# Substitutions in a minibinder against a Planctomycetaceae oxidoreductase domain

The target is an oxidoreductase molybdopterin-binding domain-containing protein from Planctomycetaceae.

Target sequence: MSSSLTICGTIGEPVQLTATELSQLPEAWQVRDLATVVPGREGAAIRLSALLDAFPPTEGATHITLHASRDGFAASLPMEAVRDVGLLVYEQNAAPLTAERGGPFRFLIENAAPCKTAELDACANVKFVDRIEYSRGPGADTR

Starting binder sequence: PDYRRGLNPRSRRSLMIAIANLAYEAGLSIREYMRRPENRAAMERAAERVRREQRERERRRRR

Predicted complex (target, then binder):
């Protein structure tokens, strides 16, 4: 059983990426020990800025939407506001995330405001992420 | 140039990952790296390697 992240929306061609493929992006873009950036969190993550640079949207995209399809959950965020503080967790204990750990992927915002207090708040820390969608304008948001 | 020509989705991801690493080692953004003509040969070599790996996978599947 393999799990993949889908990147879709306003992008030339949709992309599917495994945790292994994410881990092969440049080392400077990795957070190999998540606790160093987000206290109390374990695992490895890739910076959102790296995903945006490697798999960029088409011109005019302004938002990303994080989908947890299993739960029908979506959080839509302004791309440039979240670009430098977003982290996509793809690994814990040298293995892809299990469902018990919030897999296949988790999205975290560094220094997020308390949930329901800002656009970039802890409510946008999304478990069970399987799809990131680019759009020209706000996307789906179930928060 | 369309470095992705003939590549299946897996191979296109592999190429982009390779280019990301080349750009990083050169101290450039991916966009700037891909724009500069002096980097064309390295990208072509990466694309050729990825094509070879794709063909090998396809051969193994047919056996």
């Amino acid at each position: 059983m393999s799990s993949s992240l889908t990147i879709c929306g306003t992008i030339g061609e949709p992309v599917q990426l495994t945790a292994t493929e994410l881990s092969q992006l440049p080392e400077a873009w990795q957070v190999r020990d998540l606790a160093t950036v987000v206290p109390g969190r374990e695992g490895a993550a890739i910076r959102l800025s790296a995903l945006l640079d490697a798999f960029p949207p088409t011109e005019g995209a302004t938002h990303i939407t994080l989908h947890a399809s299993r739960d029908g959950f979506a959080a839509s965020l302004p791309m440039e506001a979240v670009r430098d503080v977003g982290l996509l967790v793809y690994e814990q204990n040298a293995a892809p995330l299990t469902a018990e750990r919030g897999g296949p992927f988790r999205f975290l915002i560094e220094n997020a405001a308390p949930c329901k207090t800002a656009e970039l708040d802890a409510c946008a820390n999304v478990k069970f992420v399987d799809r990131i969608e680019y759009s020209r304008g706000p996307g789906a948001d179930t928060r | 140039p369309d470095y992705r020509r003939g590549l299946n989705p897996r191979s296109r991801r592999s190429l982009m990952i390779a280019i990301a690493n080349l750009a990083y080692e050169a101290g450039l953004s991916i966009r700037e790296y891909m724009r500069r003509p002096e980097n064309r040969a390295a990208m072509e070599r990466a694309a050729e390697r990825v094509r070879r790996e794709q063909r090998e996978r396809e051969r193994r599947r047919r056996r």

Every structure and effect described here comes from computation, not measurement.

## I17M

Does the I17M variant hold onto the target as well as the starting binder? No, it is predicted to hold on less well. I17, in the binder's first helix, rests against target E21, Q24 and L25. With methionine there, the binder has no reliable modelled position. A branched, fairly rigid side chain may fit this patch better than a long, flexible one. The starting binder remains the parent sequence, on which the next variant is built.

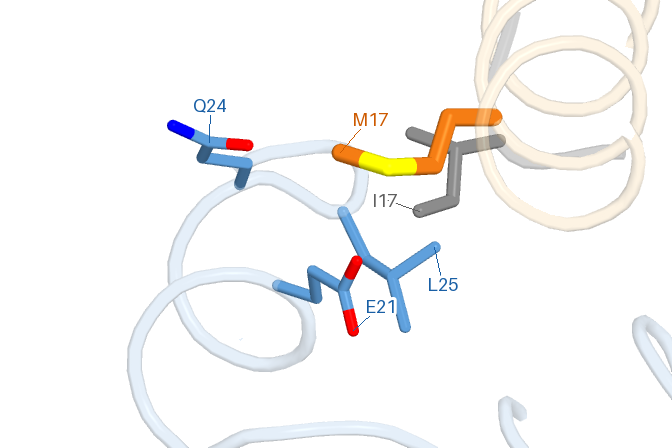
I17M near target E21, Q24 and L25, with the old side chain in gray, the new one in orange and target residues in blue. The close-ups each come from a single predicted structure, whose polar contacts are dashed; the text goes by what most predictions agree on, which may be fewer bonds.

## N21G

What consequence does N21G have for binding? Predicted binding becomes weaker. Binder N21, in the first helix, hydrogen-bonds to the backbone of target Q24 and touches P26. The variant's placement is uncertain, but glycine has no side chain to make such contacts and also tends to loosen helices.

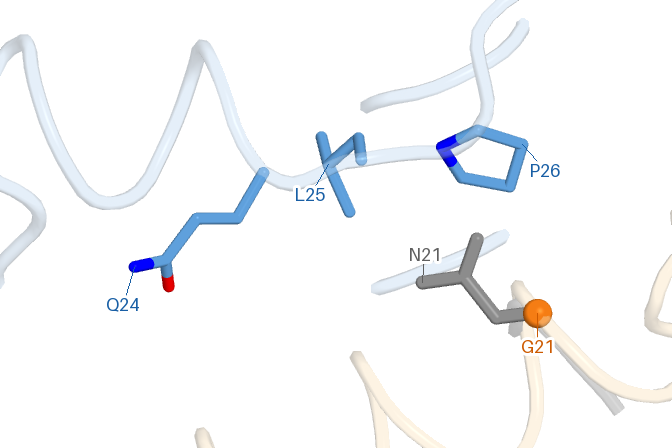
N21G beside target Q24, L25 and P26.

## R5G+N21H+I30P+R61A

Is R5G+N21H+I30P+R61A bad news for binding? Yes, predicted binding suffers. In the parent sequence, R5 and R61 make no lasting target contact, N21 bonds to the target's Q24 backbone, and I30, in the second helix, lies against target W29, D53 and A54. No dependable complex emerges for the variant. Proline could distort that helix, though the effects of the four substitutions cannot be separated.

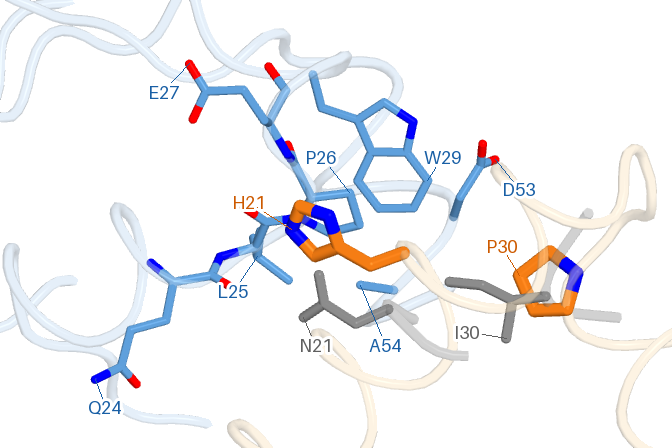
I30P and N21H laid onto the parent's pose, near target Q24, P26, W29, D53 and A54.

## R12F

Does R12F make a better, worse or equivalent binder? A worse one, by prediction. R12, in the binder's first helix, forms a salt bridge with E13 in a target loop. Phenylalanine has no charge to pair with glutamate, which may be why the variant finds no clear placement.

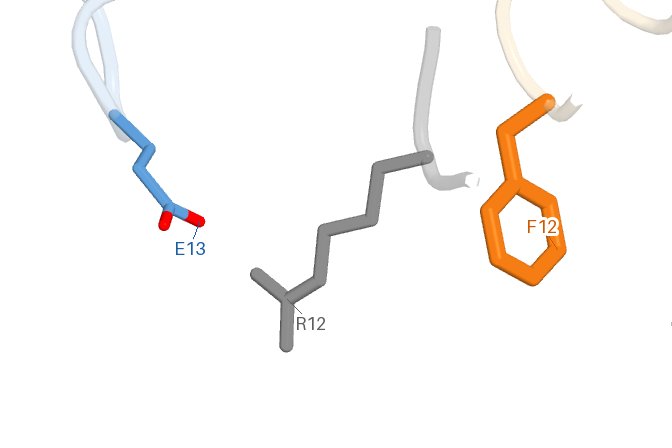
R12F laid onto the parent's pose, with target E13.

## M16Y+A20I+N21T+I30L

Does M16Y+A20I+N21T+I30L improve binding? No, it makes predicted binding worse. All four binder positions face the target: M16 meets A54 and F55, A20 meets P26 and W29, N21 meets Q24 and P26, and I30 meets W29, D53 and A54. The variant cannot be placed reliably. Added bulk at 16 and 20 may crowd the interface, but no single substitution can be blamed.

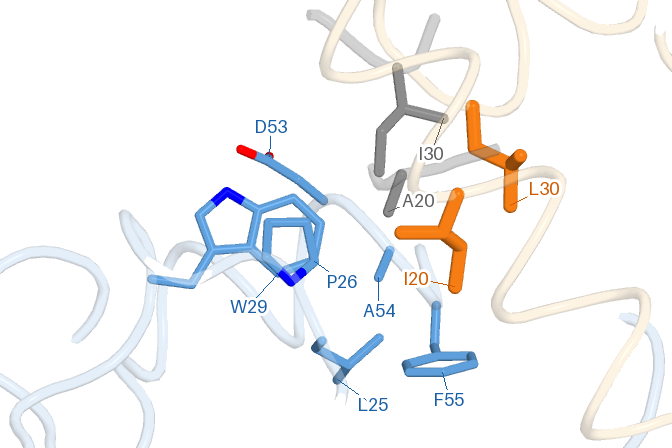
A20I and I30L near target P26, W29, D53, A54 and F55.

## P1Q+R12K+I30P+R31A

Does P1Q+R12K+I30P+R31A compromise recognition of the target? Yes, predicted recognition suffers. Binder P1 and R31 have no stable target contacts to lose, and lysine keeps the charge that R12 offers target E13. That leaves proline as a plausible suspect, since it replaces I30 against target W29, D53 and A54. It is not tested alone, however, and the variant's position is unresolved. The starting binder is still the parent sequence.

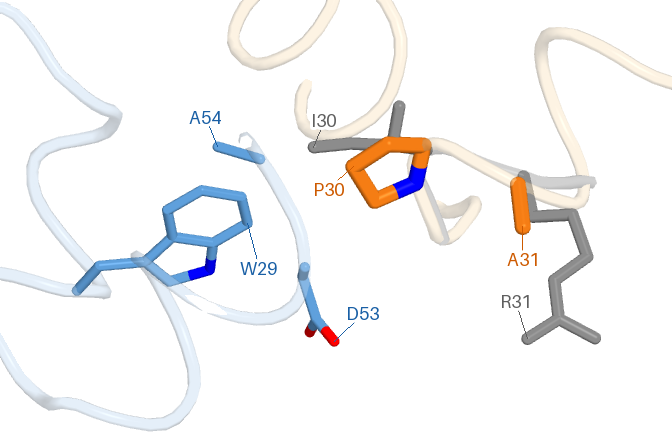
I30P and R31A with target W29, D53 and A54.

## R13I

Does the R13I variant hold onto the target as well as before? Yes, and it is predicted to hold on far better. Binder R13, in the first helix, lies along target V15, Q16, L17 and E21, with a hydrogen bond to the Q16 backbone and a salt bridge to E21. Isoleucine gives up both polar bonds, stays against V15, L17 and E21, and reaches F55.

Valine, leucine and phenylalanine make this a largely hydrophobic patch, so covering it with a compact nonpolar side chain is probably worth more than the lost bonds. R13I joins the parent sequence.

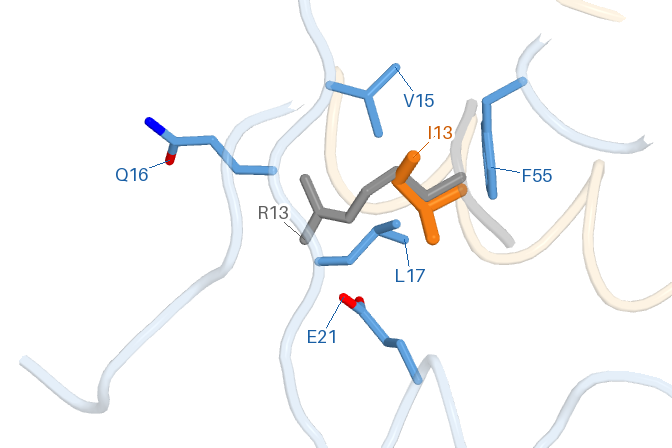
R13I among target V15, Q16, L17, E21 and F55.

## R12M

What consequence does R12M have for binding? Binding is predicted to weaken. The salt bridge from binder R12 to target E13 disappears, and methionine finds no lasting contact in its place. Binder M16 also loses touch with target A54. Together with R12F, this suggests that position 12 needs a positive charge, and that length or hydrophobicity cannot stand in for it.

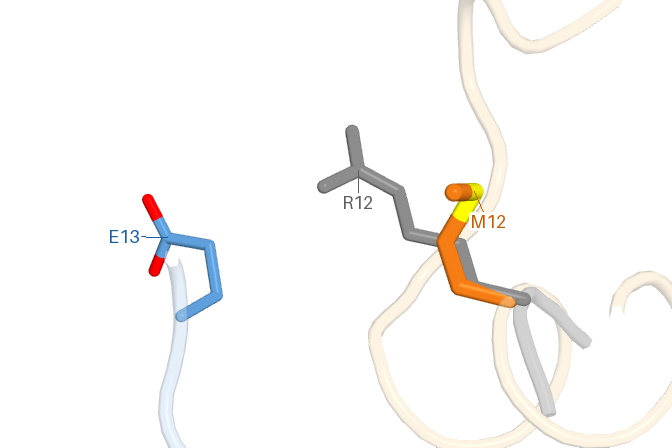
R12M with target E13.

## Y24V

Is Y24V bad news for binding? No, it is very good news: predicted binding rises sharply. Y24, late in the binder's first helix, touches target P26 and A28. Valine keeps P26 and trades A28 for W29. The shorter, branched side chain seems to nestle against the proline and tryptophan rings in a way the large tyrosine does not. Y24V is carried forward alongside R13I.

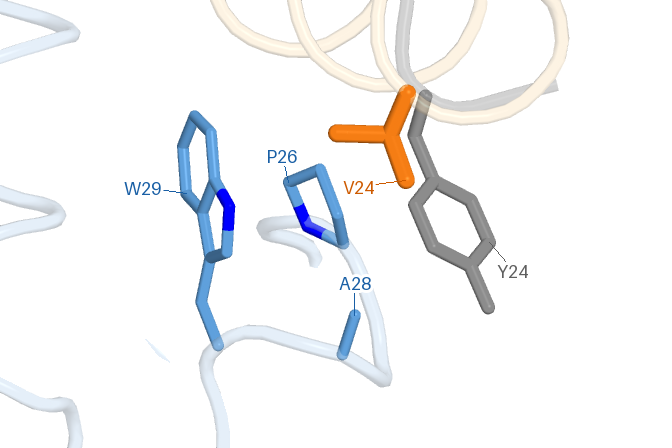
Y24V beside target P26, A28 and W29.

## N21H

Does N21H make a better, worse or equivalent binder? A roughly equivalent one, by prediction. Like asparagine, histidine at binder position 21 hydrogen-bonds to the target's Q24 backbone and touches P26. Both side chains carry a nitrogen that can donate a hydrogen bond, which likely makes them interchangeable here. The parent sequence keeps N21.

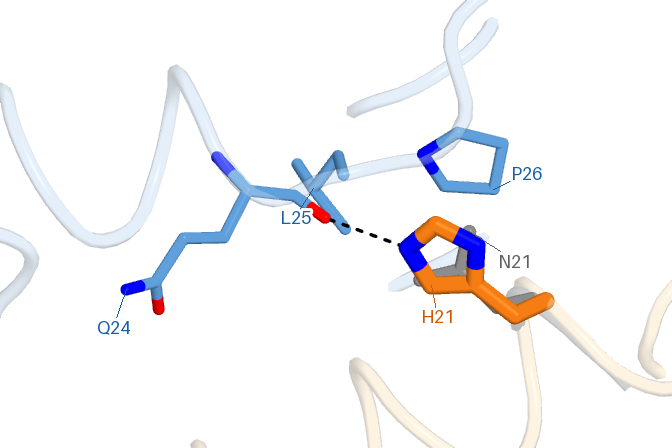
N21H beside target Q24, L25 and P26.

## S29K

Does S29K improve binding? No, its predicted effect is roughly neutral. Position 29 lies in the loop just before the binder's second helix, and neither serine nor lysine stays in contact with the target. The added charge apparently has no partner, and it is not kept.

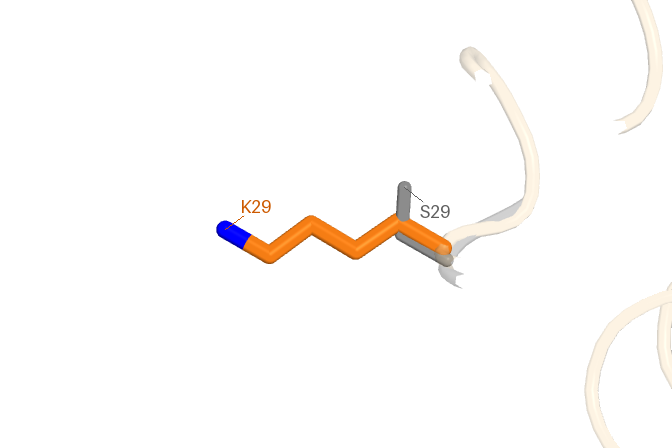
S29K, with no target residue close enough to be drawn.

## R4F+R12K+N21H+I30V

Does R4F+R12K+N21H+I30V compromise recognition of the target? No, predicted recognition improves. In the parent sequence, both R4, in a binder loop, and R12 form salt bridges with target E13. F4 loses that contact, while K12 preserves it. H21 keeps the contacts with target Q24 and P26.

At binder position 30, isoleucine touches target W29 and A54, whereas valine touches W29 and D53. The backbones of V30 and binder R31 now hydrogen-bond to D53. A smaller side chain may let the second helix approach this aspartate, but the gain belongs to the set as a whole. All four substitutions enter the parent sequence.

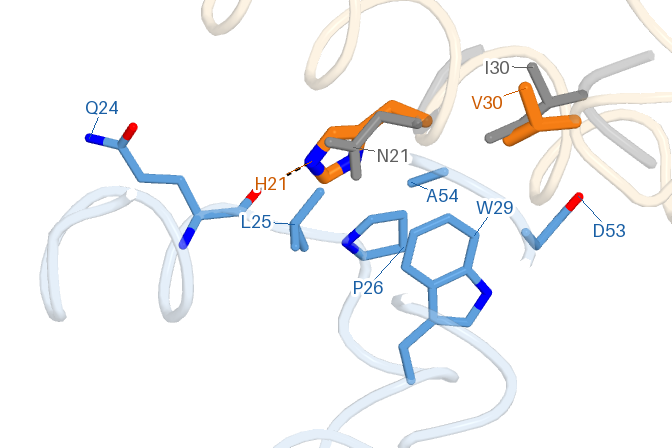
N21H and I30V with target Q24, P26, W29, D53 and A54.

## S29K alongside V30

Does the S29K variant of this new parent sequence hold on as well as before? Yes, about as well in the prediction. Binder S29 now just grazes target D53. Lysine lies against D53 without forming a salt bridge, and binder R31 loses its backbone hydrogen bond to that residue. The gain and loss may cancel, and S29 stays.

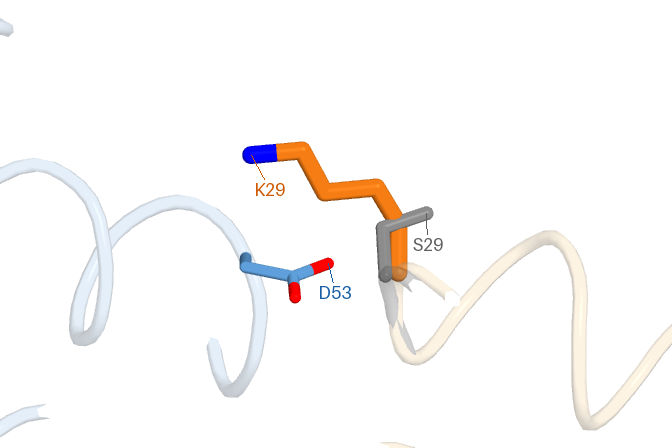
S29K next to target D53.

## I17M alongside I13 and V24

What consequence does I17M have in this background? Predicted binding becomes weaker, as it did in the starting binder. This time the complex is resolved, and methionine touches the same target residues as isoleucine: E21, Q24 and L25. The contacts therefore do not explain the loss, though shape or flexibility might. I17 stays.

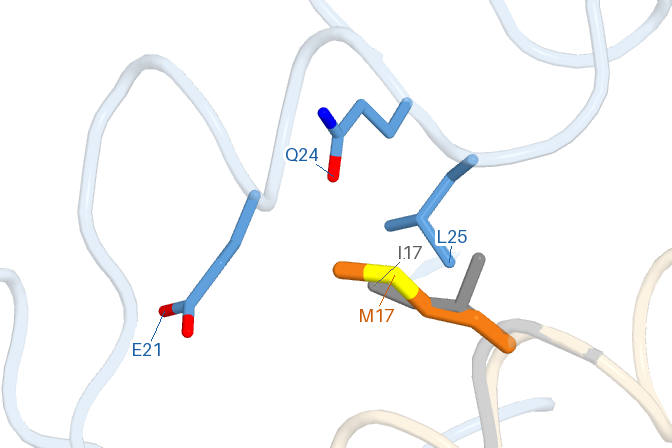
I17M against target E21, Q24 and L25.

## I13F+A20K+V24I+S29A

Is I13F+A20K+V24I+S29A bad news for binding? Yes, predicted binding suffers badly. In the parent sequence, I13 sits against target L17, E21 and F55, A20 and V24 share target P26 and W29, and S29 only brushes D53. The variant has no trustworthy placement. It enlarges several interface side chains and puts a charge at a nonpolar site, so crowding is plausible, but the individual effects are unknown.

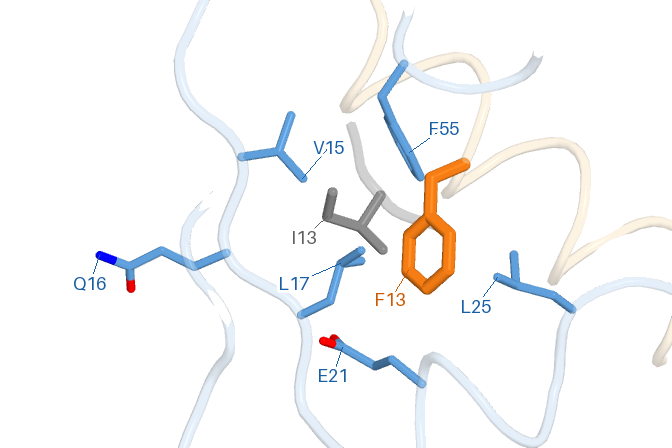
I13F near target V15, L17, E21 and F55.

## V24L

Does V24L make a better, worse or equivalent binder? A worse one, according to the prediction. Binder V24 touches target P26 and W29, while leucine touches P26 and A28, just as tyrosine did. Binder R31 also loses its backbone bond to target D53. Both larger side chains miss the tryptophan, suggesting that this site selects for size and shape as well as hydrophobicity. V24 stays.

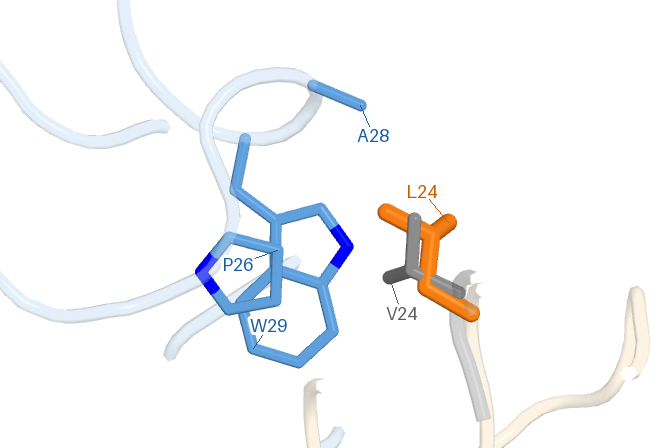
V24L beside target P26, A28 and W29.

## A20H

Does A20H improve binding? No, it makes predicted binding much worse. The methyl group of A20, in the binder's first helix, tucks against target P26 and W29. With histidine, no reliable complex is found. A bulky, polar ring probably cannot fit where the helix comes this close to the target.

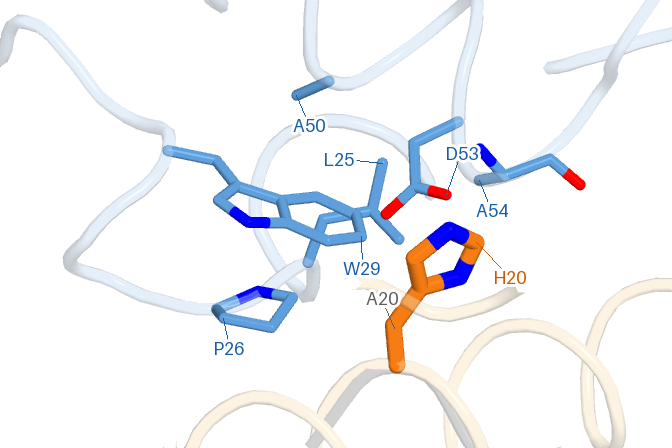
A20H laid onto the parent's pose, near target L25, P26, W29, A50, D53 and A54.

## R10Q

Does R10Q compromise recognition of the target? No, predicted recognition is essentially unaffected. In the parent sequence, R10, early in the binder's first helix, forms a salt bridge with target E21. Glutamine makes no lasting contact, so that bridge appears dispensable, perhaps because water competes for charges at the edge of an interface. With nothing gained, R10 stays.

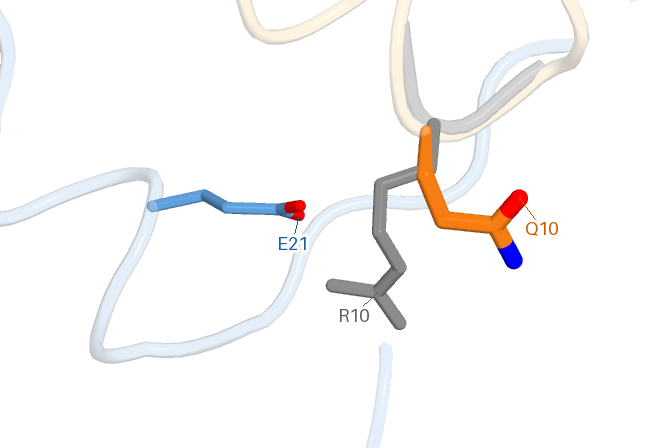
R10Q with target E21.

## A20M

Does the A20M variant hold onto the target as well as before? No, it is predicted to hold on far less well. Methionine keeps alanine's contacts with target P26 and W29 and extends to A54 and F55. Elsewhere, though, binder K12 loses its salt bridge to E13, I13 loses F55 and M16 loses A54. The longer side chain seems to act as a wedge, displacing its neighbours in the helix. As with histidine, the likely problem is size, and A20 stays.

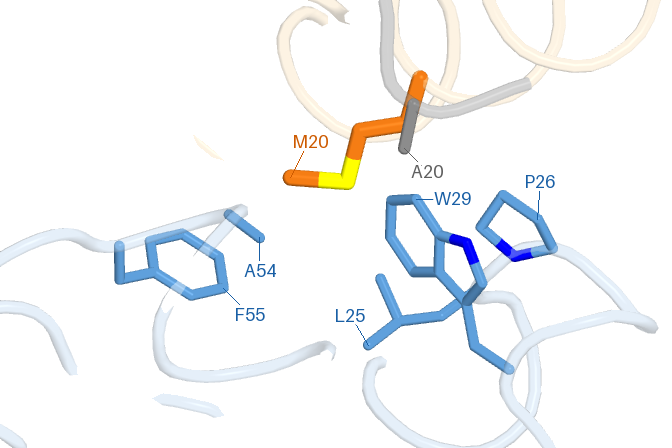
A20M among target L25, P26, W29, A54 and F55.

## What the target wants from a binder

The best design carries R4F+R12K+R13I+N21H+Y24V+I30V. Its predicted binding is far better than the starting binder's, and its interface is modelled with confidence.

Final binder sequence: PDYFRGLNPRSKISLMIAIAHLAVEAGLSVREYMRRPENRAAMERAAERVRREQRERERRRRR

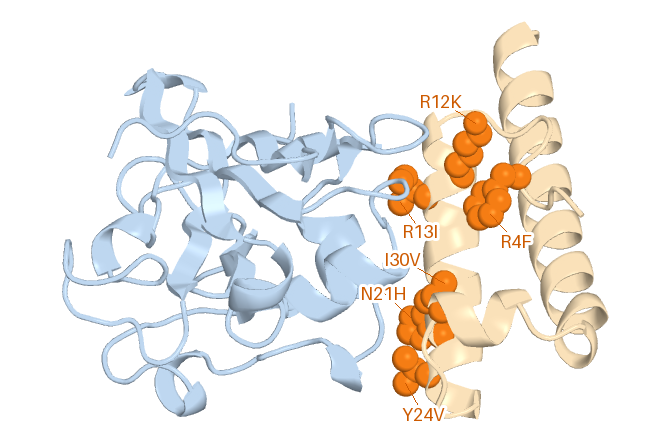
The final complex, with the target in pale blue, the binder in pale orange and side chains that differ from the start as orange spheres.

The predictions favor a row of modestly sized nonpolar side chains along the binder's first helix. Isoleucine at 13 covers target L17 and F55, and isoleucine at 17 fits against E21, Q24 and L25. Alanine at 20 and valine at 24 meet target P26 and W29. Methionine at 16 rests on target A54 and F55, although it is never varied alone.

Around this core, they favor arginine or lysine at binder position 12 to pair with target E13, and asparagine or histidine at 21 to bond with the target's Q24 backbone. In the second helix, valine at 30 sits against target W29 while the backbones of 30 and 31 bond to D53, an arrangement supported only as part of a combined variant. Binder positions 10 and 29 tolerate the substitutions tried.

The predictions argue most strongly against enlarging binder position 20. They also disfavor tyrosine or leucine at 24, methionine at 17, glycine at 21, a nonpolar residue at 12 and, less certainly, proline at 30.